# Antibody Fv variants against human Frizzled-5

Target, the FZ domain of human Frizzled-5: SKAPVCQEITVPMCRGIGYNLTHMPNQFNHDTQDEAGLEVHQFWPLVEIQCSPDLRFFLCSMYTPICLPDYHKPLPPCRSVCERAKAGCSPLMRQYGFAWPERMSCDRLPVLGRDAEVLCMDY

Starting Fv: VH: EVQLVQSGAEVKKPGASVKVSCKASGYTFTIHYMHWVRQAPGQGLEWIGGILPGLGYTFYRRKFQGRVTMTADTSTSTVYMELSSLRSEDTAVYYCARQEFLRYYFLYWGQGTLVTVSS VL: DVQVTQSPSSLSASVGDRVTITCRSSESSLNIFGKNNLSWYLHKPGKAPQLLIYEASKRASGVPDRFSGSGSGTDFTLTISSLQPEDFATYYCQQAKGDLSTFGQGTKVEIK

Here is the predicted structure of the unmutated complex.
Amino acid sequence: SKAPVCQEITVPMCRGIGYNLTHMPNQFNHDTQDEAGLEVHQFWPLVEIQCSPDLRFFLCSMYTPICLPDYHKPLPPCRSVCERAKAGCSPLMRQYGFAWPERMSCDRLPVLGRDAEVLCMDY
Amino acid sequence: EVQLVQSGAEVKKPGASVKVSCKASGYTFTIHYMHWVRQAPGQGLEWIGGILPGLGYTFYRRKFQGRVTMTADTSTSTVYMELSSLRSEDTAVYYCARQEFLRYYFLYWGQGTLVTVSS
Amino acid sequence: DVQVTQSPSSLSASVGDRVTITCRSSESSLNIFGKNNLSWYLHKPGKAPQLLIYEASKRASGVPDRFSGSGSGTDFTLTISSLQPEDFATYYCQQAKGDLSTFGQGTKVEIK
């Protein structure tokens, strides 16, 4: 059944990424998907230029986190997803004078495998 | 060699619609947001909204929501802005402006299109 | 919506004067990439606006070094160190938050 926490994704960049439900607030304290969209769409040119096939999923998993009605723990992207996105896109970003954003740090994300109590998404 | 060339001046009656075009050349059309800004006589610059042409993603100032529609044709590298239910207050010069890649400022502007709304 | 207020609305100055225009916004201009999304434009009647300063303090190509920008967060300043006759114009600051942009109301600089 529909939980009051889960809502359908309305952020345009994040439709069609492999899941349809999200919750707010997200980890960035956006209270609405509209707020999340205003921030995440700043990355849209990088997604369009295709510097990494993992970037869109990574960003959306952070800004519109998956919401599973029957699972109420955080389900972040795995560190590997972040690292692939960073590896592909950070050289281009540096060329334009941008560092990989600190709030997107891969070091804070779980490693797939032995973190038995923490699940994460990798595709 | 970036160029933005807009369609010509328009005269319209209240209640009509106007569609202004902005043809882009000299850059990769799909990775730059295109914005529309207007200036009414005696007024300052007013941002209307924008579009990311490759995906057709649009965003509008709340004041214009419901009256403005922006579209893009990637085959002709042209962006359109349509403003409906025109009022005399919509008389203005309308500019298209290209957002820089990853940076939010407008270096390249179209020449402007005068839209006059008079009874 | 972000509210952006310029001060003053107009001013008169002589050639050679130092002119200061301020821009204050209701929300921080710092974006996710650590840059201030605050720009300054010069606008003369009959011409498209001309970018002067971007990211609060960087001069656009071809802009004379008498133009400088400073500030961060919500308070920003455009300074013209020695006003020239061609600087008679209306100046606008522009702030962006996410996709959305707001121009200040403008500051008309008139030569005495």
């Amino acid at each position: 059944s529909k939980a009051p926490v889960c809502q359908e994704i309305t952020v345009p960049m994040c439709r069609g990424i492999g899941y349809n439900l999200t919750h707010m607030p997200n980890q960035f304290n956006h209270d609405t998907q509209d707020e999340a969209g205003l921030e995440v769409h700043q990355f849209w040119p990088l997604v369009e230029i295709q510097c990494s096939p993992d970037l869109r999923f990574f960003l959306c998993s952070m800004y519109t986190p998956i919401c599973l009605p029957d699972y109420h723990k955080p389900l972040p992207p795995c560190r590997s997803v972040c690292e692939r996105a960073k590896a592909g896109c950070s050289p281009l970003m540096r060329q334009y004078g941008f560092a990989w954003p600190e709030r997107m740090s891969c070091d804070r994300l779980p490693v797939l495998g032995r973190d038995a109590e923490v699940l994460c998404m990798d595709y | 060699e970036v160029q933005l060339v807009q369609s010509g001046a328009e005269v319209k009656k209240p209640g009509a619609s106007v569609k202004v075009s902005c043809k882009a050349s000299g850059y990769t059309f799909t990775i730059h947001y295109m914005h529309w800004v207007r200036q009414a006589p005696g007024q300052g610059l007013e941002w209307i909204g924008g579009i990311l042409p490759g995906l057709g993603y649009t965003f509008y100032r709340r004041k214009f929501q419901g009256r403005v529609t922006m579209t893009a044709d990637t085959s002709t590298s042209t962006v359109y802005m349509e403003l409906s239910s025109l009022r005399s207050e919509d008389t203005a010069v309308y500019y298209c402006a290209r957002q820089e890649f990853l940076r939010y400022y407008f270096l390249y502007w179209g020449q402007g299109t005068l839209v006059t709304v008079s009874s | 919506d972000v509210q952006v207020t310029q001060s003053p609305s107009s001013l008169s100055a002589s050639v050679g004067d130092r002119v200061t225009i301020t821009c204050r916004s209701s929300e921080s201009s710092l974006n996710i990439f650590g840059k201030n999304n605050l720009s300054w434009y010069l606008h003369k009647p009959g011409k498209a606006p001309q970018l002067l300063i971007y990211e609060a303090s960087k001069r656009a190509s071809g802009v004379p070094d008498r133009f400088s920008g400073s500030g961060s967060g919500t308070d920003f300043t455009l300074t013209i160190s020695s006003l020239q006759p061609e600087d008679f114009a209306t100046y606008y600051c522009q702030q962006a938050k996410g996709d959305l942009s707001t121009f200040g109301q403008g500051t008309k600089v008139e030569i005495k």

All structures and outcomes below were computed, and none was confirmed by experiment.

## The heavy chain around target Trp44 and Glu48

Replacing H:glycine 54 with methionine left the ranking about the same. (H: and L: mark the binder's heavy and light chains, target residues have no prefix, and each chain is numbered sequentially.) The glycine, in CDR-H2, had no steady contact, whereas methionine reached Glu48. That brought no evident benefit, so the starting Fv remained the parent sequence, the best design so far.

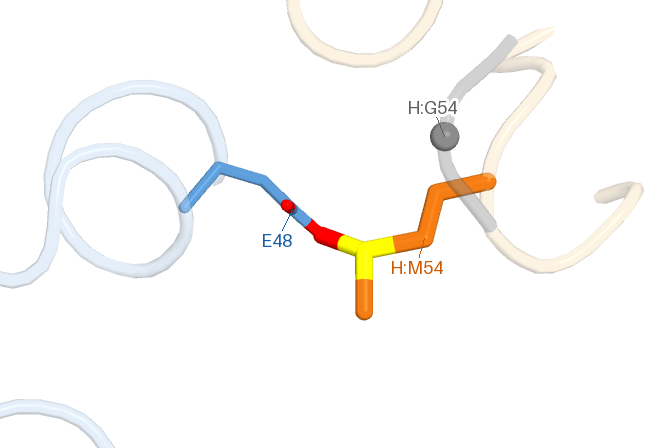
H:glycine 54 to methionine, with the old residue in gray, the new one in orange and target Glu48 in blue. Throughout, dashed lines are the polar contacts of just the one model drawn; the text counts only contacts that most of the models share.

A variant combining H:tyrosine 33 to glutamate, H:leucine 55 to tyrosine and L:isoleucine 32 to phenylalanine ranked far worse. In CDR-H1, H:Tyr33 had hydrogen-bonded to the His41 backbone and rested on Pro45, and glutamate did neither. H:Tyr55 added Glu48 to its Trp44 contact, while L:Phe32 in CDR-L1 exchanged Gln42 for Pro101 and Arg103. Losing H:Tyr33 was a plausible cause, though not an isolated one.

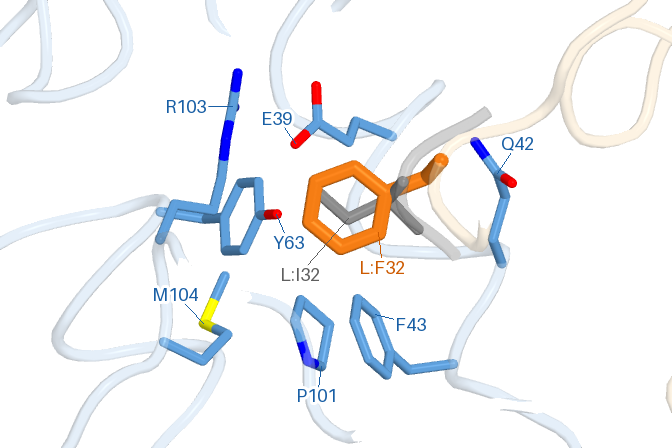
L:isoleucine 32 to phenylalanine, near target Glu39, Gln42, Phe43, Pro101 and Arg103.

## Around target Gln42 and Phe43

Changing L:glycine 98 to isoleucine was probably disfavored by the calculation. This CDR-L3 glycine only grazed Leu38 and Gln42, while isoleucine lay against His41 and Gln42. Elsewhere, L:Lys35 lost its hydrogen bond to the Gly97 backbone, so the branched side chain may have shifted how the Fv sat.

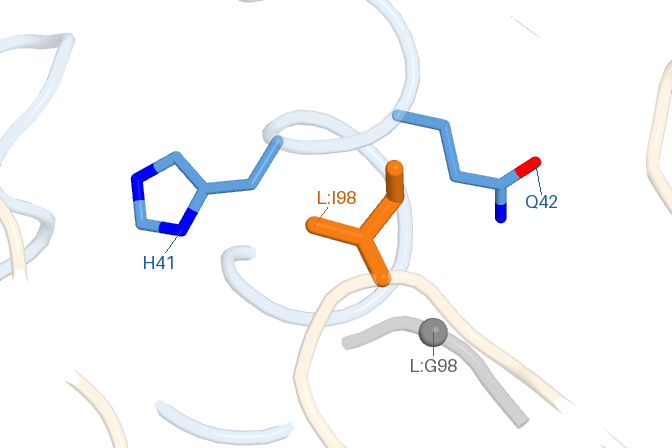
L:glycine 98 to isoleucine beside target His41 and Gln42, with the old binder laid onto the new pose.

The calculation was indifferent to L:asparagine 31 to tyrosine. The ring made fuller contact with Gln42, which also gained a hydrogen bond from the L:Ile32 backbone. In the same loop, however, L:Phe33 left Pro101 and L:Lys35 left Gly97 and Phe98. The gains and losses may have cancelled.

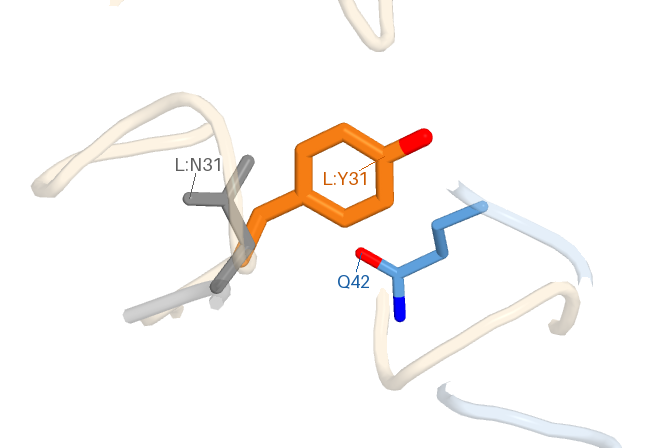
L:asparagine 31 to tyrosine, next to target Gln42.

Together, H:leucine 102 to phenylalanine, L:isoleucine 32 to phenylalanine and L:leucine 100 to serine were strongly disfavored. The variant could not be placed reliably on the target, so its contacts offered no explanation. In the parent sequence, H:Leu102 of CDR-H3 sat among Pro45, Leu46, Tyr96 and Phe98, a hydrophobic site where a larger ring might not have fitted.

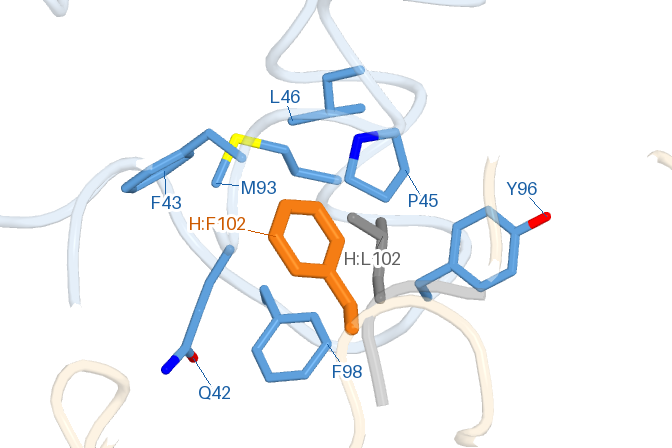
H:leucine 102 to phenylalanine, with target Pro45, Leu46, Met93, Tyr96 and Phe98.

With L:glycine 98 to glutamate, the ranking hardly moved. Glutamate leaned on Leu38 and Gln42 without finding a charged partner, and neighboring L:Asp99 lost Leu38. The loop appeared simply to have traded contacts, and the starting Fv was still the parent sequence.

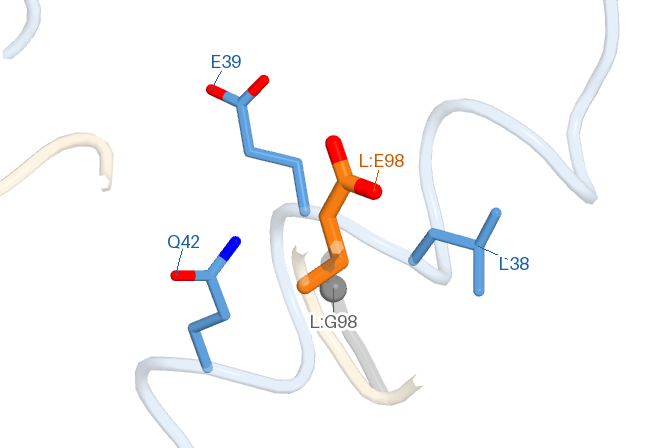
L:glycine 98 to glutamate, alongside target Leu38, Glu39 and Gln42.

## The helix at target Pro45 and the loop at Arg103

The combination of H:leucine 55 to phenylalanine, H:phenylalanine 101 to tyrosine and L:isoleucine 32 to aspartate ranked better and became the parent sequence. H:Phe55 spanned Trp44 and Glu48, where leucine had reached only Trp44. H:Tyr101 hydrogen-bonded to the Pro45 backbone but gave up Ile49. In place of isoleucine's nonpolar contacts with Glu39 and Gln42, L:Asp32 formed a salt bridge with Arg103 and a hydrogen bond to Tyr63, although it lay near the like charge of Glu39. This variant alone could not assign the credit.

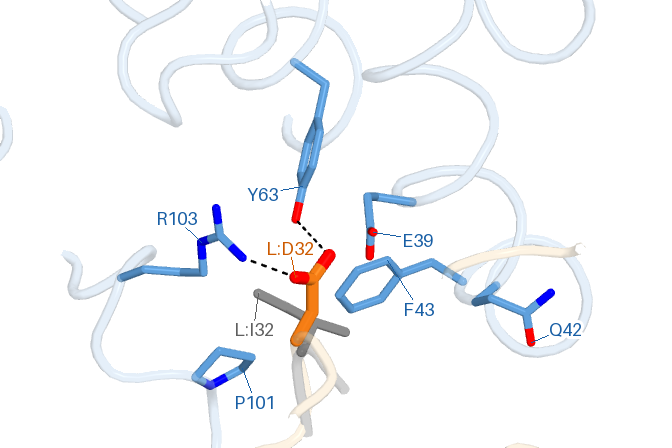
L:isoleucine 32 to aspartate, among target Glu39, Phe43, Tyr63 and Arg103.

Exchanging H:leucine 52 for phenylalanine made no appreciable difference and was not kept. Leucine had touched Trp44, and the ring extended to Pro45 and Glu48 as well. H:Phe55 lost Glu48 in turn, which suggested that these CDR-H2 residues competed for the same surface.

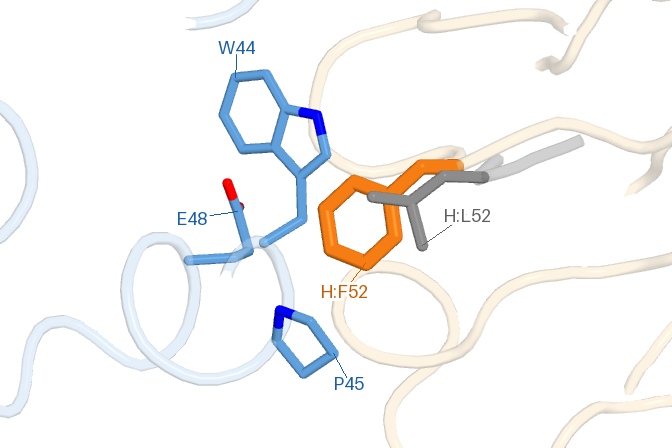
H:leucine 52 to phenylalanine, facing target Trp44, Pro45 and Glu48.

The calculation heavily disfavored a variant carrying H:tyrosine 101 to proline, L:aspartate 32 to phenylalanine and L:leucine 100 to serine. Proline kept Tyr96 but lost Pro45, and may also have constrained the CDR-H3 backbone. L:Phe32 made nonpolar contacts in place of the Arg103 salt bridge, and L:Ser100 no longer reached Leu38. Any of these losses could have contributed.

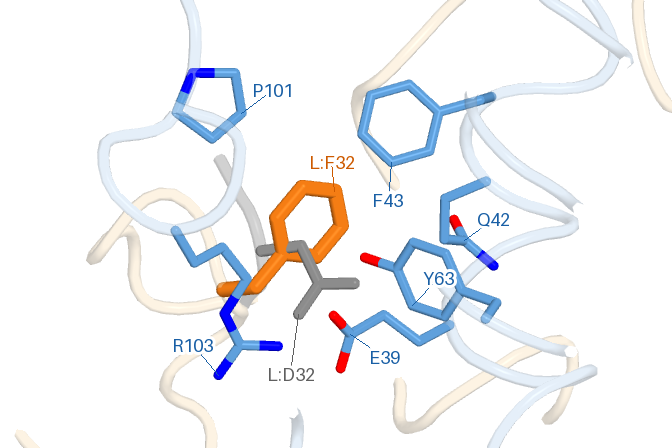
L:aspartate 32 to phenylalanine, with target Glu39, Gln42, Phe43, Pro101 and Arg103.

Returning H:tyrosine 101 to phenylalanine ranked slightly better, and the replacement was carried forward. The hydrogen bond to the Pro45 backbone disappeared, but the ring now met Leu46, Ile49 and Leu92 in addition to Pro45 and Tyr96. This hydrophobic patch between helices seemed to prefer, by a small margin, a ring without a hydroxyl.

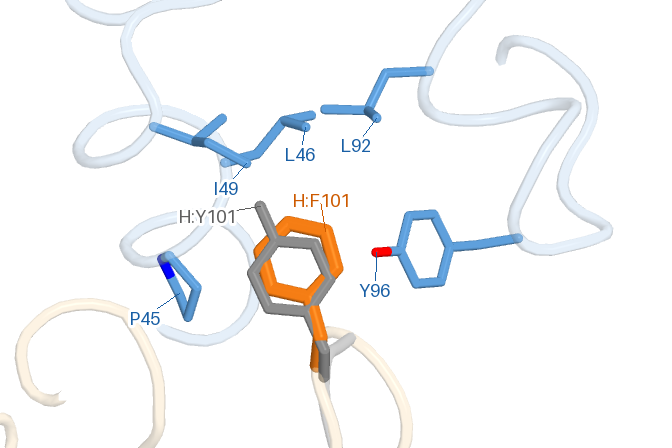
H:tyrosine 101 to phenylalanine, surrounded by target Pro45, Leu46, Ile49, Leu92 and Tyr96.

Making H:isoleucine 31 to valine, H:tyrosine 57 to tryptophan and H:leucine 102 to isoleucine at once gave a variant that ranked far worse. The shorter H:Val31 kept Glu48 but lost Ile49. H:Trp57 still touched Pro12, His41 and Trp44, without tyrosine's hydrogen bond to His41, and H:Ile102 met Leu46 and Phe98 as leucine had. These modest differences did not readily explain so large a drop.

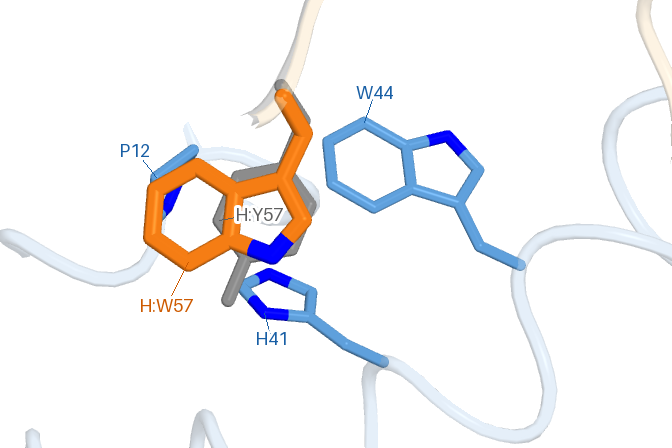
H:tyrosine 57 to tryptophan, beside target Pro12, His41 and Trp44.

## The light chain at target Leu38 and Glu39

A variant with H:arginine 103 to histidine, L:glycine 98 to serine and L:aspartate 99 to leucine was favored by the calculation and became the parent sequence. H:His103 preserved arginine's hydrogen bond to the Tyr96 backbone and its contact with Phe98. L:Ser98 settled against Leu38, Glu39 and Gln42, a surface glycine had only brushed. L:Leu99 gave up aspartate's hydrogen bonds with Leu38 and Gln42 to lie along His41 and Gln42. A closer fit of CDR-L3 to this helix may have helped, but none of these replacements was tried alone.

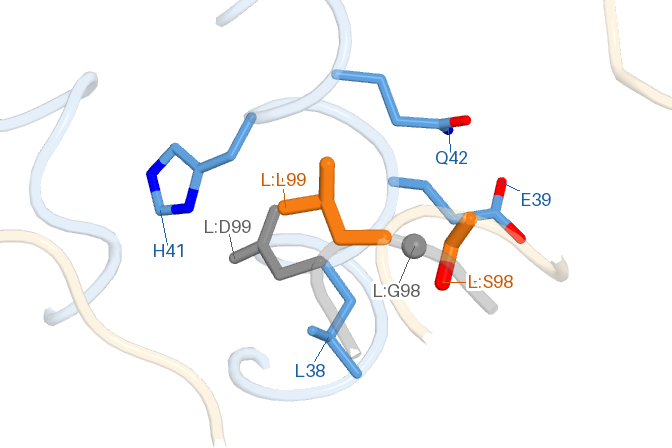
L:aspartate 99 to leucine and L:glycine 98 to serine, along target Leu38, Glu39, His41 and Gln42.

Reverting L:aspartate 32 to isoleucine ranked level with the parent sequence. Isoleucine again touched Glu39, Gln42 and Phe43, and both the Arg103 salt bridge and the like-charge pairing with Glu39 were gone. Nonpolar contact was apparently worth about as much as aspartate's mixture of attraction and repulsion.

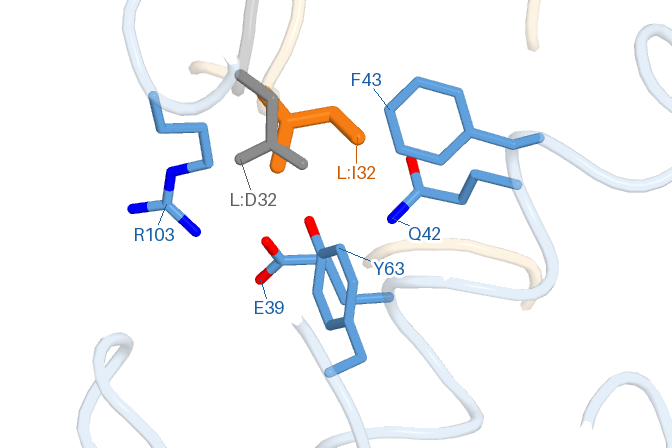
L:aspartate 32 to isoleucine, near target Glu39, Gln42, Phe43 and Arg103.

L:aspartate 32 to leucine was likewise neither favored nor disfavored. Leucine traded the salt bridge for contacts with Glu39, Phe43 and Pro101, supporting the inference that this position did not need a charge. Aspartate stayed in the parent sequence.

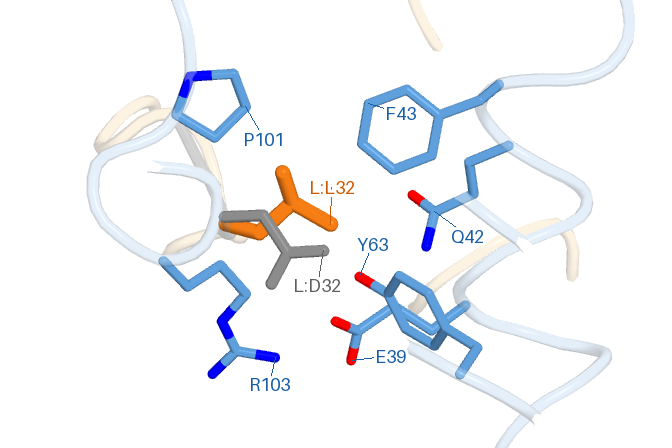
L:aspartate 32 to leucine, with target Glu39, Phe43, Pro101 and Arg103.

## The edges at target Gly97 and Trp44

The replacement of L:lysine 35 with glutamine ranked better and was kept. Lysine had hydrogen-bonded to the Gly97 backbone and touched Phe98, whereas glutamine rested against both without that bond. Nearby, H:Tyr104 gained Phe98 and H:His103 moved from Phe98 to Tyr96. A neutral amide may have let the loops settle better around this uncharged, aromatic patch.

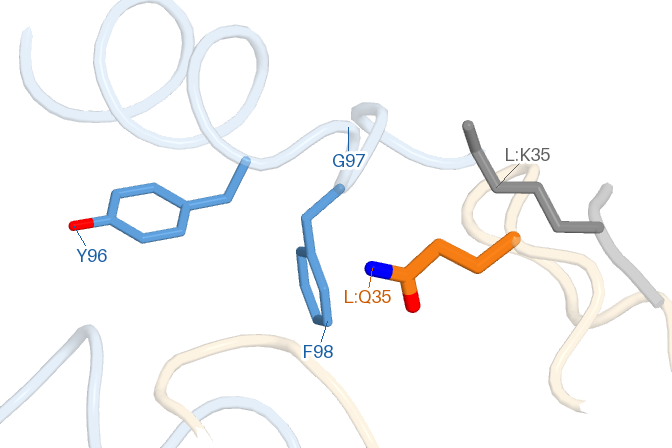
L:lysine 35 to glutamine, next to target Tyr96, Gly97 and Phe98.

Combining H:phenylalanine 55 to isoleucine, L:glutamine 35 to histidine and L:leucine 99 to threonine ranked far worse. H:Ile55 kept Trp44 but exchanged Glu48 for His41, and L:His35 retained glutamine's contacts while adding a hydrogen bond to the Gly97 backbone. L:Thr99 only skimmed the helix where leucine had covered Leu38, His41 and Gln42. That lost coverage was one possible cause, though it could not be separated from the other changes.

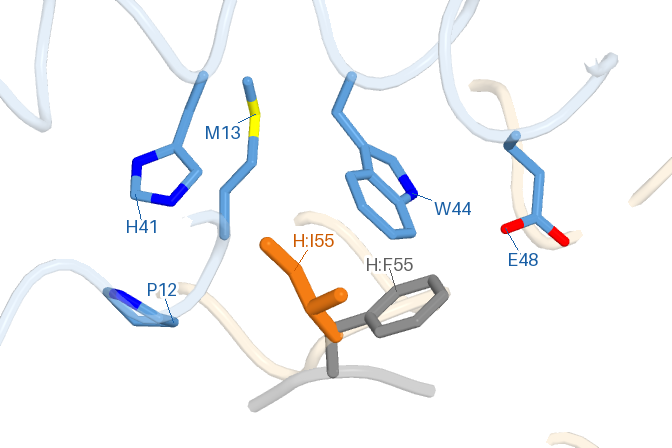
H:phenylalanine 55 to isoleucine, among target Pro12, His41, Trp44 and Glu48.

The ranking stayed about the same with H:isoleucine 31 to valine, H:phenylalanine 55 to lysine and L:glutamine 35 to lysine, so the parent sequence stood. H:Val31 touched Glu48 instead of Ile49, and L:Lys35 regained its hydrogen bond to the Gly97 backbone. H:Lys55 lay against Trp44 and Glu48, as phenylalanine had, and added a salt bridge with Glu48. Since L:Lys35 had earlier ranked below glutamine, that bridge may have offset a loss.

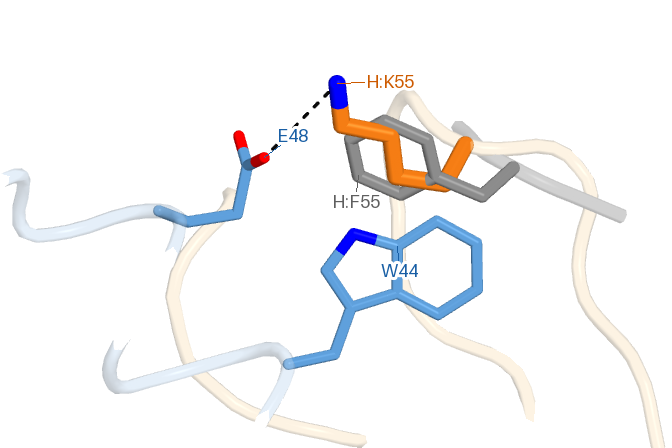
H:phenylalanine 55 to lysine, facing target Trp44 and Glu48.

## The whole interface

The best design was the variant that introduced L:glutamine 35, and it ranked far better than the start, with a confidently predicted interface. It differed from the starting Fv in carrying H:Phe55, H:His103, L:Asp32, L:Gln35, L:Ser98 and L:Leu99.

Final Fv: VH: EVQLVQSGAEVKKPGASVKVSCKASGYTFTIHYMHWVRQAPGQGLEWIGGILPGFGYTFYRRKFQGRVTMTADTSTSTVYMELSSLRSEDTAVYYCARQEFLHYYFLYWGQGTLVTVSS VL: DVQVTQSPSSLSASVGDRVTITCRSSESSLNDFGQNNLSWYLHKPGKAPQLLIYEASKRASGVPDRFSGSGSGTDFTLTISSLQPEDFATYYCQQAKSLLSTFGQGTKVEIK

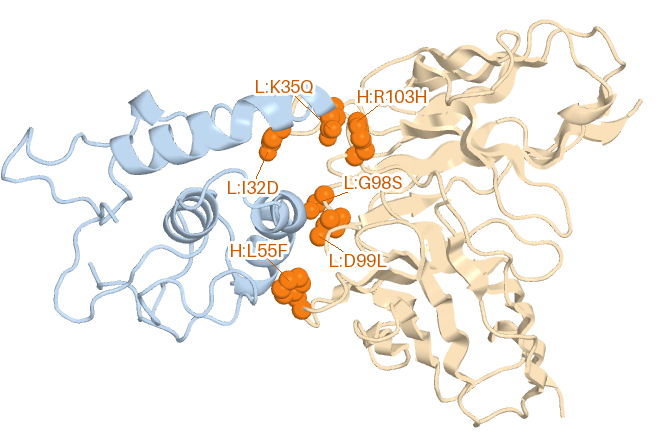
The whole final complex, with the target in pale blue, the binder in pale orange and side chains that differ from the start as orange spheres.

The predictions favored a hydrophobic center, with H:Phe101 and H:Leu102 covering target Pro45, Leu46, Ile49, Tyr96 and Phe98, and L:Phe33 meeting Phe43, Phe98 and Pro101. Phenylalanine was slightly preferred to tyrosine at H:101. Along the helix, H:Tyr33 and H:Tyr104 paired ring contacts with hydrogen bonds to the His41 backbone and to Gln42, respectively, while H:Leu52 and H:Tyr57 lay against Trp44.

Around that center, the better-ranked designs had a side chain at H:55 long enough to span Trp44 and Glu48, a small serine at L:98 beside a leucine at L:99, and glutamine at L:35. Aspartate, isoleucine and leucine served about equally at L:32. Extra bulk at H:52, H:54 or L:31 brought no predicted gain, and isoleucine at L:98 was probably unfavorable.

The predictions weighed most against combinations that included glutamate at H:33, proline at H:101, threonine at L:99, serine at L:100, phenylalanine at L:32, or a replacement of H:Tyr57 or H:Leu102. Each was tried only alongside other replacements, so its individual cost remained unknown.